Designing a nanobody against the iron transporter FeoA

The target is the iron transporter FeoA from Burkholderiales: MNGAAAAAISLDQLPSHQWATVLDVSRPDEAEERELVLRLTEIGFVPGEVVRIVASGVPGREPLAVRLGHTTFALRRHEAALVRVLPGAAGHG

The starting nanobody, numbered sequentially along its chain, is: QVQLQESGGGLVQAGGSLRLSCAASGYTFSINLMGWYRQAPGKEREFVAAIISDGSTGYADSVKGRFTISRDNAKNTVYLQMNSLKPEDTAVYYCAAIVRRGGIRQYWGQGTQVTVSS

This is the structural model for those sequences.
């Protein structure tokens, strides 16, 4: 049963300290961006993985500190913008 | 060990509807995400719709308002109601079930063809 309707958003738009579930990583046509997509996928941004922004809620701040599963990575906003997520799920494990 | 069985694909005229089903079996732990992804010829697989463990649903922008994902908890089956179909919806549709148990384990169906003729 549906809980709450939520919009799929890019990771850079996820509010700090809110959990989300990865849906996909966008695949741009540009070769340089394809290499970035492969790298994000290799480090674990794959469908079903859980993420959270662990930085303060200060808008515009870079890099974003992103908790991915059990590991934290630093992403620039344009990198985070390639990751599509659905806010919700994943409680504290 | 999770087994996925897709059904409901086929040929339909633009403006028509189809309902895809995906039954999950053979698992003993909760599923973190069930959803639909699609791959058109010459393109990468792309996200379509998902329902996650707290019941929240999400959609790709290209299908929002036309497609509805739902789940029958008793049958561990997810459905994709596809309305107002367009030729650009033509693709192989894959069901995904993704579990989180220590790590991420992804299970994919073999896919079902959806062809929307103009």
């Amino acid at each position: 049963m549906n809980g709450a309707a939520a919009a799929a958003i890019s990771l850079d738009q996820l509010p700090s300290h809110q959990w989300a579930t990865v849906l996909d990583v966008s695949r741009p046509d540009e070769a340089e961006e394809r290499e970035l997509v492969l790298r994000l996928t290799e480090i674990g941004f794959v469908p079903g993985e859980v993420v959270r922004i662990v930085a303060s809620g200060v808008p515009g701040r870079e890099p974003l500190a992103v908790r991915l599963g059990h590991t934290t990575f630093a992403l620039r906003r344009h990198e985070a913008a390639l990751v599509r997520v659905l806010p919700g799920a994943a409680g504290h494990g | 060990q999770v087994q996925l069985q897709e059904s409901g694909g086929g040929l339909v005229q633009a403006g028509g509807s189809l309902r895809l089903s995906c039954a999950a079996s053979g698992y003993t732990f909760s599923i973190n995400l069930m959803g639909w992804y699609r791959q058109a010829p010459g393109k990468e697989r792309e996200f379509v719709a998902a329902i996650i463990s707290d019941g929240s649903t999400g959609y790709a922008d290209s299908v929002k308002g036309r497609f509805t994902i739902s789940r029958d908890n008793a049958k561990n089956t997810v459905y994709l109601q596809m309305n107002s179909l367009k030729p650009e919806d033509t693709a192989v549709y894959y069901c995904a079930a993704i579990v989180r148990r220590g790590g991420i384990r992804q299970y994919w169906g073999q896919g079902t063809q959806v062809t929307v003729s103009s």

Every complex described here is a computer model, and every binding outcome is a prediction rather than a measurement.

The first trial makes two binder replacements, L33->P in CDR1 and G55->D in CDR2. L33 rests against target G48, while G55 has no lasting contact. What is the verdict on the pair? Strongly detrimental, by prediction. No reliable pose emerges. Proline may distort the backbone at a contact site, but either replacement could be responsible.

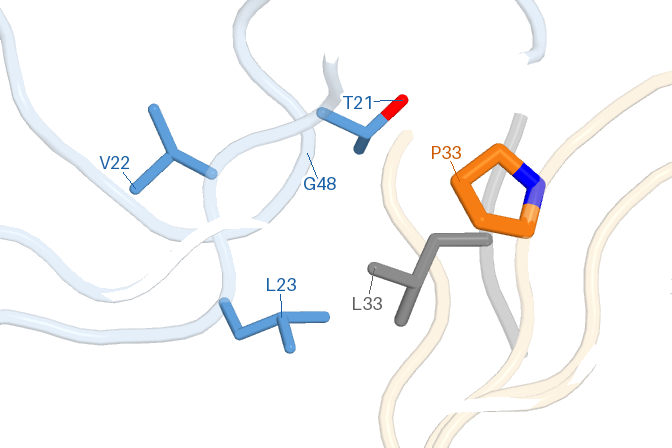
L33->P is overlaid on the earlier pose near target T21, V22, L23 and G48, with the old side chain gray, the new one orange and target residues blue. In every panel, a dashed line is a polar contact in that particular model; the text follows the consensus of the predictions, so the two can differ.

L33->I changes the same neighbor of target G48, alongside Y59->W in CDR2, where tyrosine grazes target A8. Should this variant bind worse than the incumbent, the best design so far? Yes, far worse, the prediction says. The model again finds no convincing placement. Isoleucine branches closer to the backbone than leucine and may fit poorly, though this trial cannot separate the two replacements.

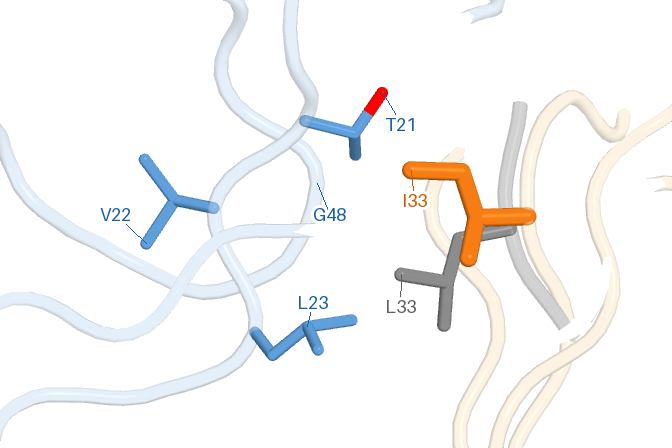
L33->I is overlaid on the earlier pose near target L23 and G48.

In CDR2, I52 lies against target T21, L86, G88 and A89. Would I52->T be expected to raise or lower binding? Lower it, most likely. Threonine only brushes L86, and binder L33 and D54 lose their contacts with target G48 and A89. A smaller, more polar side chain probably cannot fill this patch.

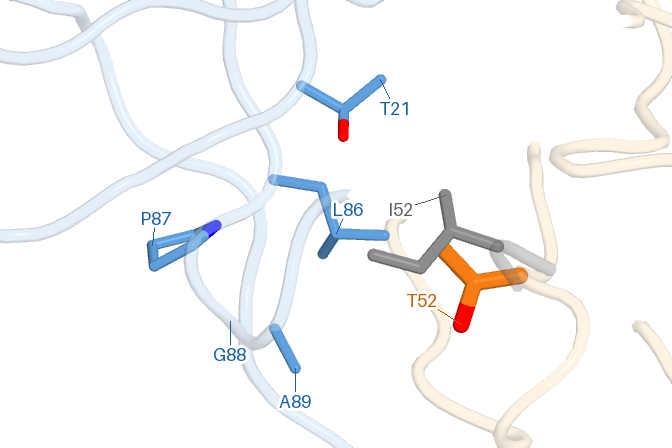
I52->T is shown with target T21, L86, G88 and A89.

A50->M alters a CDR2 residue that just reaches target L23, and I98->L alters a CDR3 residue nestled against target P47 and G48. The verdict? Predicted to be very detrimental. The variant has no dependable pose. Methionine may crowd a tight space, or leucine may be the wrong shape.

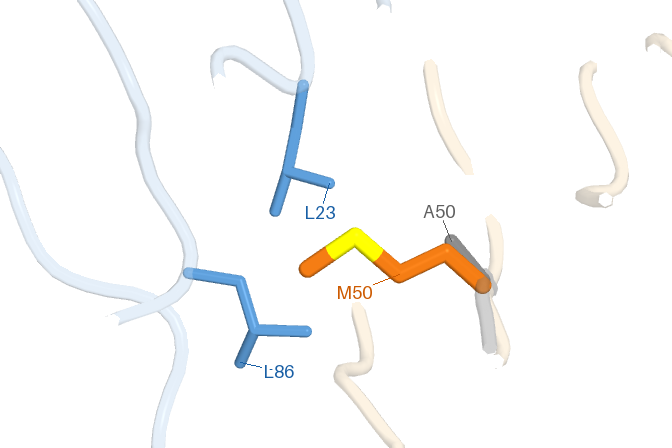
A50->M is overlaid on the earlier pose near target L23 and L86.

Q106 in CDR3 hydrogen-bonds to the backbone of target P47. Should the Q106->T variant bind worse than the incumbent? Yes, it is predicted to. Threonine keeps no stable contact, presumably because it is too short to reach that backbone.

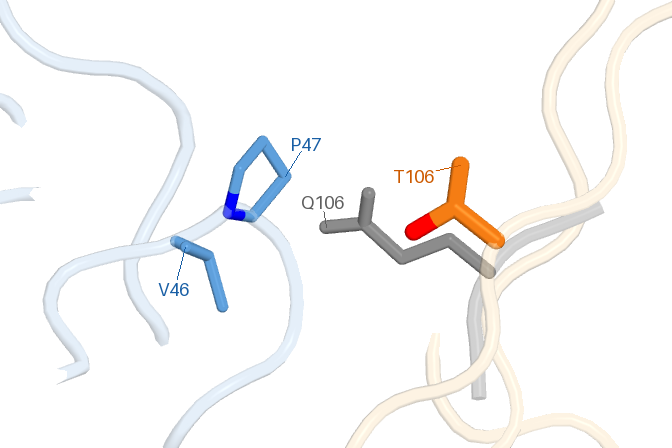
Q106->T is shown with target V46 and P47.

D54 in CDR2 sits against target G88 and A89 and hydrogen-bonds to the A89 backbone. Is D54->G expected to raise or lower binding? Raise it, most likely, and the variant becomes the incumbent. Glycine has no persistent target contact, so contacts do not explain the gain. It may let the loop turn more easily.

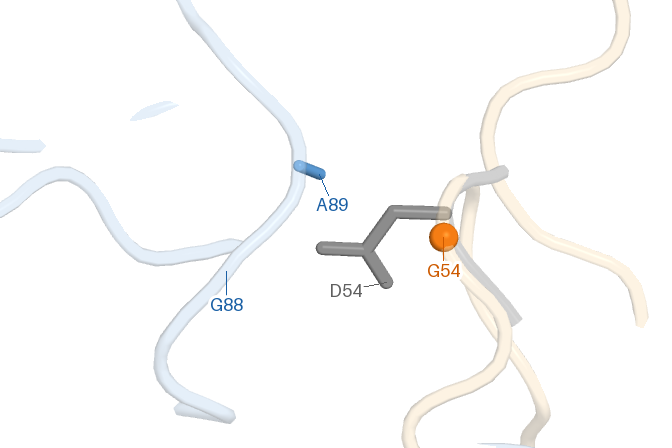
D54->G is shown with target G88 and A89.

G58, also in CDR2, lightly touches target L86. What is the verdict on G58->Y? Severely detrimental in the model. No trustworthy pose remains, which suggests there is no room for an aromatic ring here.

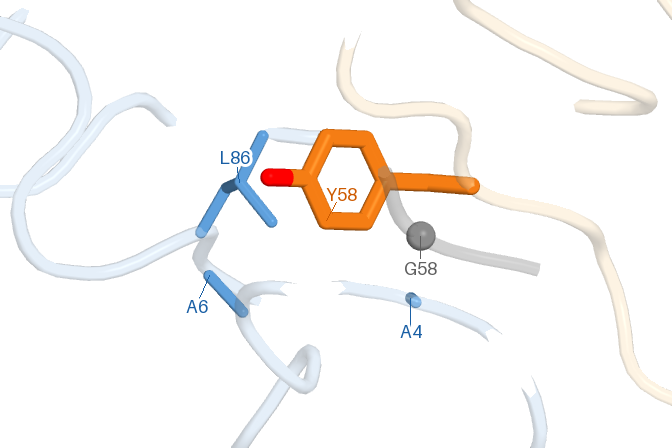
G58->Y is shown with target A4, A6 and L86.

The next trial pairs G55->S with S56->L in CDR2. G55 now grazes target G3, and S56 skims target A4, A6, L86 and P87. Should we expect worse binding than the incumbent's? Yes, the prediction is worse. S55 brushes A4 and L56 settles against L86. That added hydrophobic contact does not account for the decline, which might reflect lost flexibility at 55 or a poor fit at 56.

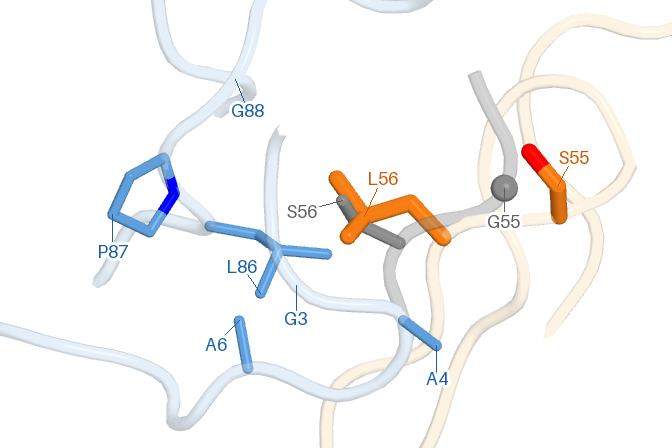
G55->S and S56->L are shown with target G3, A4, A6, L86 and P87.

S56->N revisits that lightly engaged serine, together with I104->L in CDR3, where isoleucine leans on target E49. Would the pair be expected to raise or lower binding? Raise it, and both replacements carry forward. N56 contacts target A6 and hydrogen-bonds to the P87 backbone, while L104 covers both G48 and E49. Binder T57 gains a backbone hydrogen bond with target A6, though binder R100 comes away from target V50. The new polar bonds and broader packing are both plausible causes.

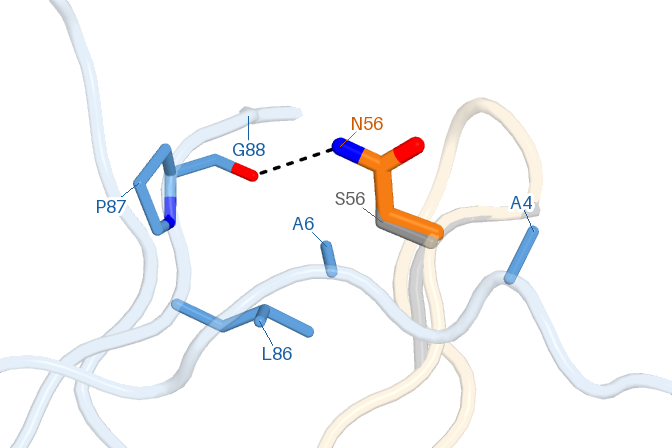
S56->N is shown with target A4, A6, L86 and P87.

Q106->R returns to the glutamine that bonds to the backbone of target P47. The verdict? Detrimental, as modeled. Arginine lies against target V46 but does not make the hydrogen bond. Length alone apparently cannot substitute for a well-placed amide.

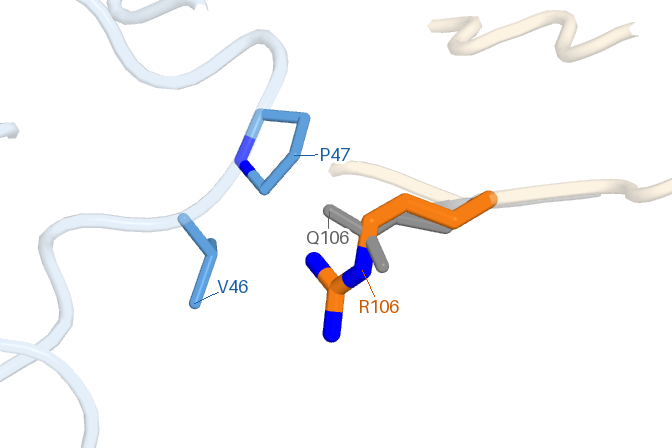
Q106->R is shown with target V46 and P47.

Q106->Y changes that partner of target P47 again, this time with L104->V at the residue covering target G48 and E49. Should this variant bind worse than the incumbent? Yes, much worse, by prediction. Y106 keeps the hydrogen bond and presses on V46 and P47, but V104 reaches only E49. Binder R100 regains target V50, while binder L33 loses G48 and binder T57 loses its bond to A6. Thinner coverage of G48 may matter, or the ring may shift the binder. Keeping the P47 bond is evidently not enough.

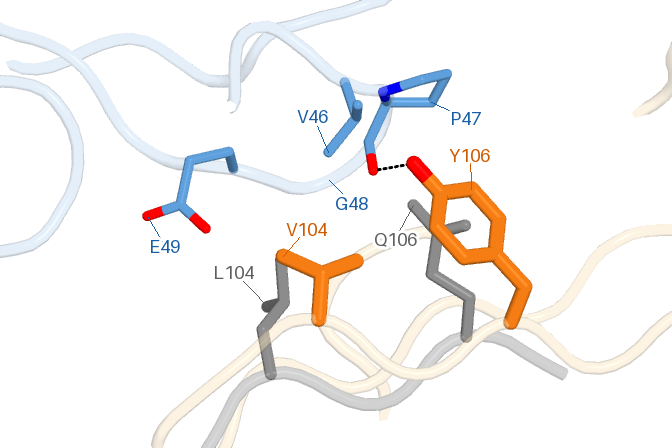
L104->V and Q106->Y are shown with target V46, P47, G48 and E49.

G58->I replaces a glycine that now grazes target A6 and L86, and L104->R replaces the leucine over target G48 and E49. Is binding expected to rise or fall? To fall steeply. The model yields no credible pose. Arginine could in principle pair with E49, but crowding at 58, as suspected with tyrosine, may mask any effect.

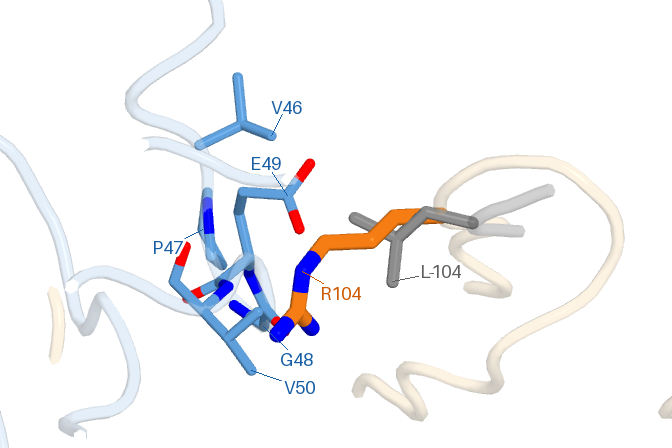
L104->R is overlaid on the earlier pose near target P47, G48, E49 and V50.

In CDR2, S53 and Y59 make only glancing contact with target A89 and A8, respectively. What is the verdict on S53->G with Y59->W? Beneficial, the model predicts, and this becomes the incumbent. G53 skims target G88, A89 and A90. W59 lies across target A5, A6 and A7, and its backbone hydrogen-bonds with those of A6 and A8. Binder Y37 also gains packing against target L23. The broad indole ring plausibly steadies the alanine-rich segment for backbone pairing, although G53 may contribute. The result also casts suspicion on L33->I in the earlier pairing with Y59->W.

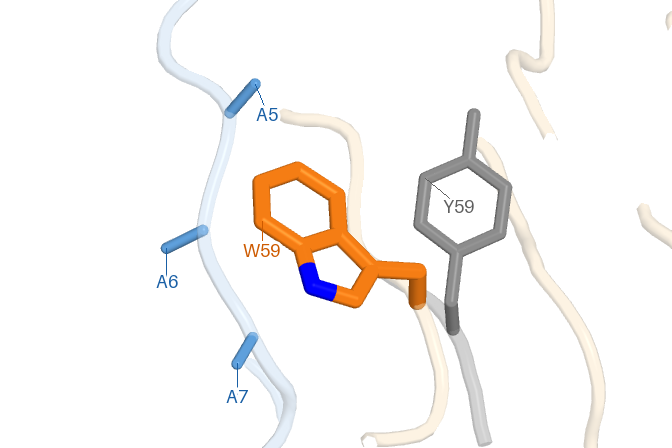
Y59->W is shown with target A5, A6 and A7.

I98->D replaces the CDR3 isoleucine resting on target P47 and G48. Should the variant bind worse than the incumbent? Yes, it is predicted to be far worse. Aspartate keeps only the G48 contact. Binder R100 gains a hydrogen bond to the G48 backbone, but binder N32 and Y37 lose packing against target G48 and L23. A negative charge is probably costly on this nonpolar spot, especially near the acidic target E49.

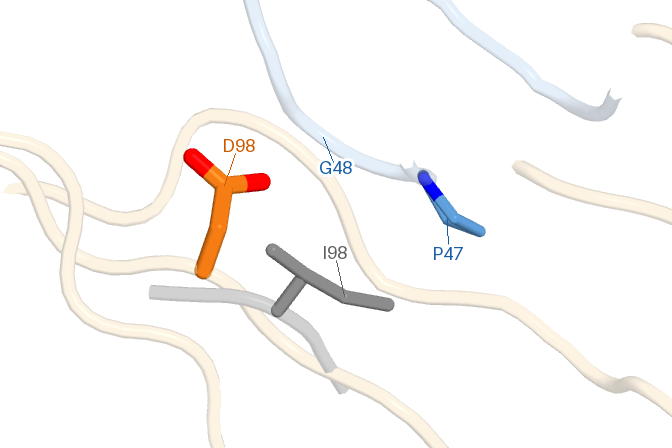
I98->D is shown with target P47 and G48.

W59->Y reverses the tryptophan that covers target A5 to A7 and pairs with the A6 and A8 backbone, while Q106->T replaces the glutamine bonded to target P47. Would this be expected to raise or lower binding? Lower it, most likely. Y59 merely brushes A5 and A8, and T106 has no lasting contact. Binder Y37 loses packing on target L23, and binder F47 loses a backbone hydrogen bond to target D24. The contacts favor tryptophan, but Q106->T was unfavorable alone, so the cost of W59->Y remains uncertain.

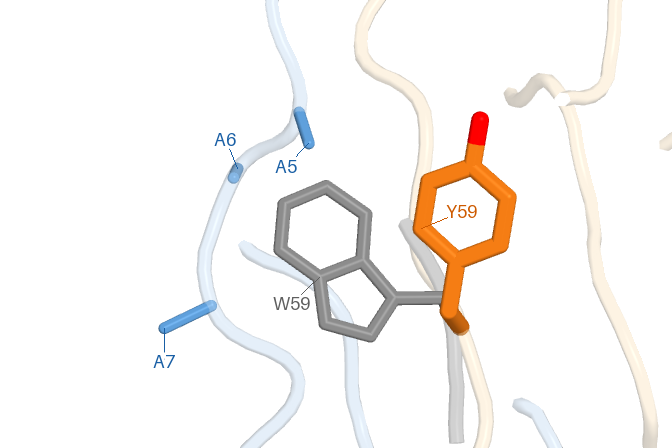
W59->Y is shown with target A5, A6 and A7.

G58->A adds just a methyl group where glycine lightly touches target A6 and L86. The verdict? Strongly detrimental, by prediction. Alanine packs against L86, yet the extra contact does not pay. With the tyrosine and isoleucine variants, this suggests that position 58 needs either the close approach or the backbone freedom of glycine.

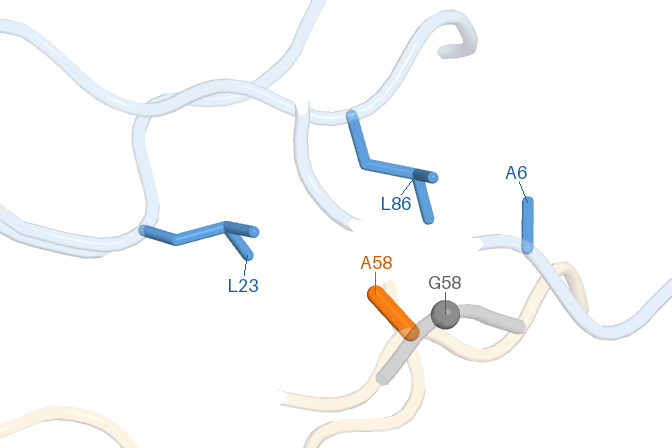
G58->A is shown with target A6, L23 and L86.

I52->Q replaces the isoleucine against target T21, L86 and G88, and G53->Q replaces the glycine skimming target G88 to A90. Should we expect worse binding than the incumbent's? Yes, far worse in the model. Q52 retains only L86, and Q53 finds no steady partner. Binder N32 and L33 both lose target G48, although binder R100 gains a bond to its backbone and packing on target V50. As with threonine, a polar residue at 52 may unseat neighboring CDR1, but Q53 could share the blame.

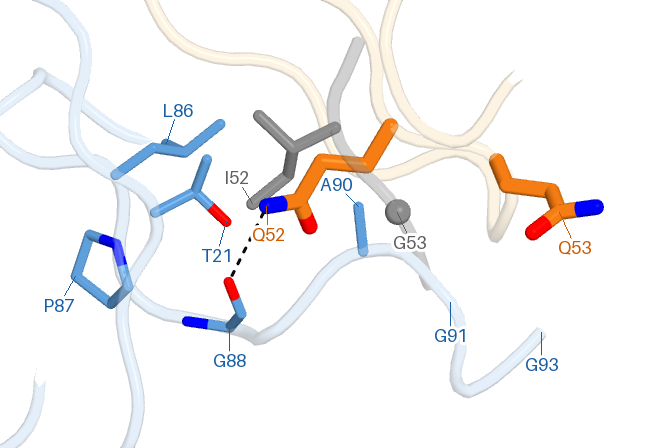
I52->Q and G53->Q are shown with target T21, L86, G88 and A90.

The best design overall carries S53->G, D54->G, S56->N, Y59->W and I104->L. It has a confidently modeled interface and is predicted to bind far better than the starting nanobody.

Its sequence is: QVQLQESGGGLVQAGGSLRLSCAASGYTFSINLMGWYRQAPGKEREFVAAIIGGGNTGWADSVKGRFTISRDNAKNTVYLQMNSLKPEDTAVYYCAAIVRRGGLRQYWGQGTQVTVSS

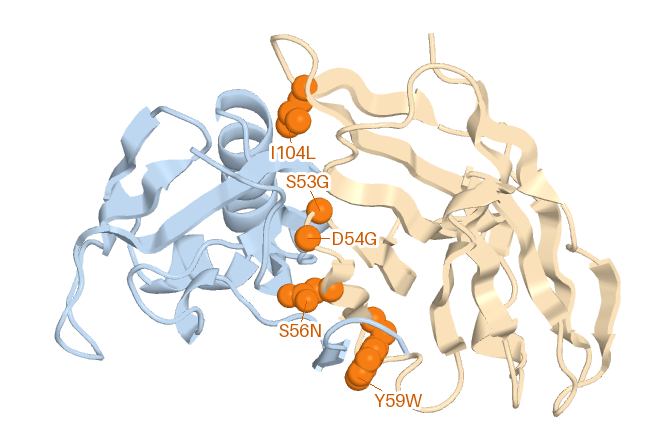
The final complex shows the target in pale blue and the binder in pale orange, with side chains that differ from the start as orange spheres.

The predictions favor a binder that closely covers target P47, G48 and E49. Binder L33, I98 and L104 supply hydrophobic packing there, the amides of N32 and Q106 bond to the target backbone, and R100 forms a salt bridge with E49. In the binder framework, aromatic Y37 and F47 meet target L23 and D24, and E44 lies against target R27, though none of these is varied.

In CDR2, the predictions favor hydrophobic I52 against target T21, L86 and G88, and glycine at 54 and 58. They also favor G53, an N56 amide reaching the backbone of target P87, and a broad W59 ring over target A5 to A7, though these three, like L104, arrive only in paired replacements. Binder T57 and W59 pair backbone to backbone with that alanine-rich segment.

The modeled outcomes argue against any side chain at binder position 58, polar residues at 52, a negative charge at 98, and giving up glutamine at 106. More tentatively, they discourage proline or isoleucine at 33. An added contact is no guarantee of better predicted binding, and in this CDR2 loop having no side chain can be the better choice.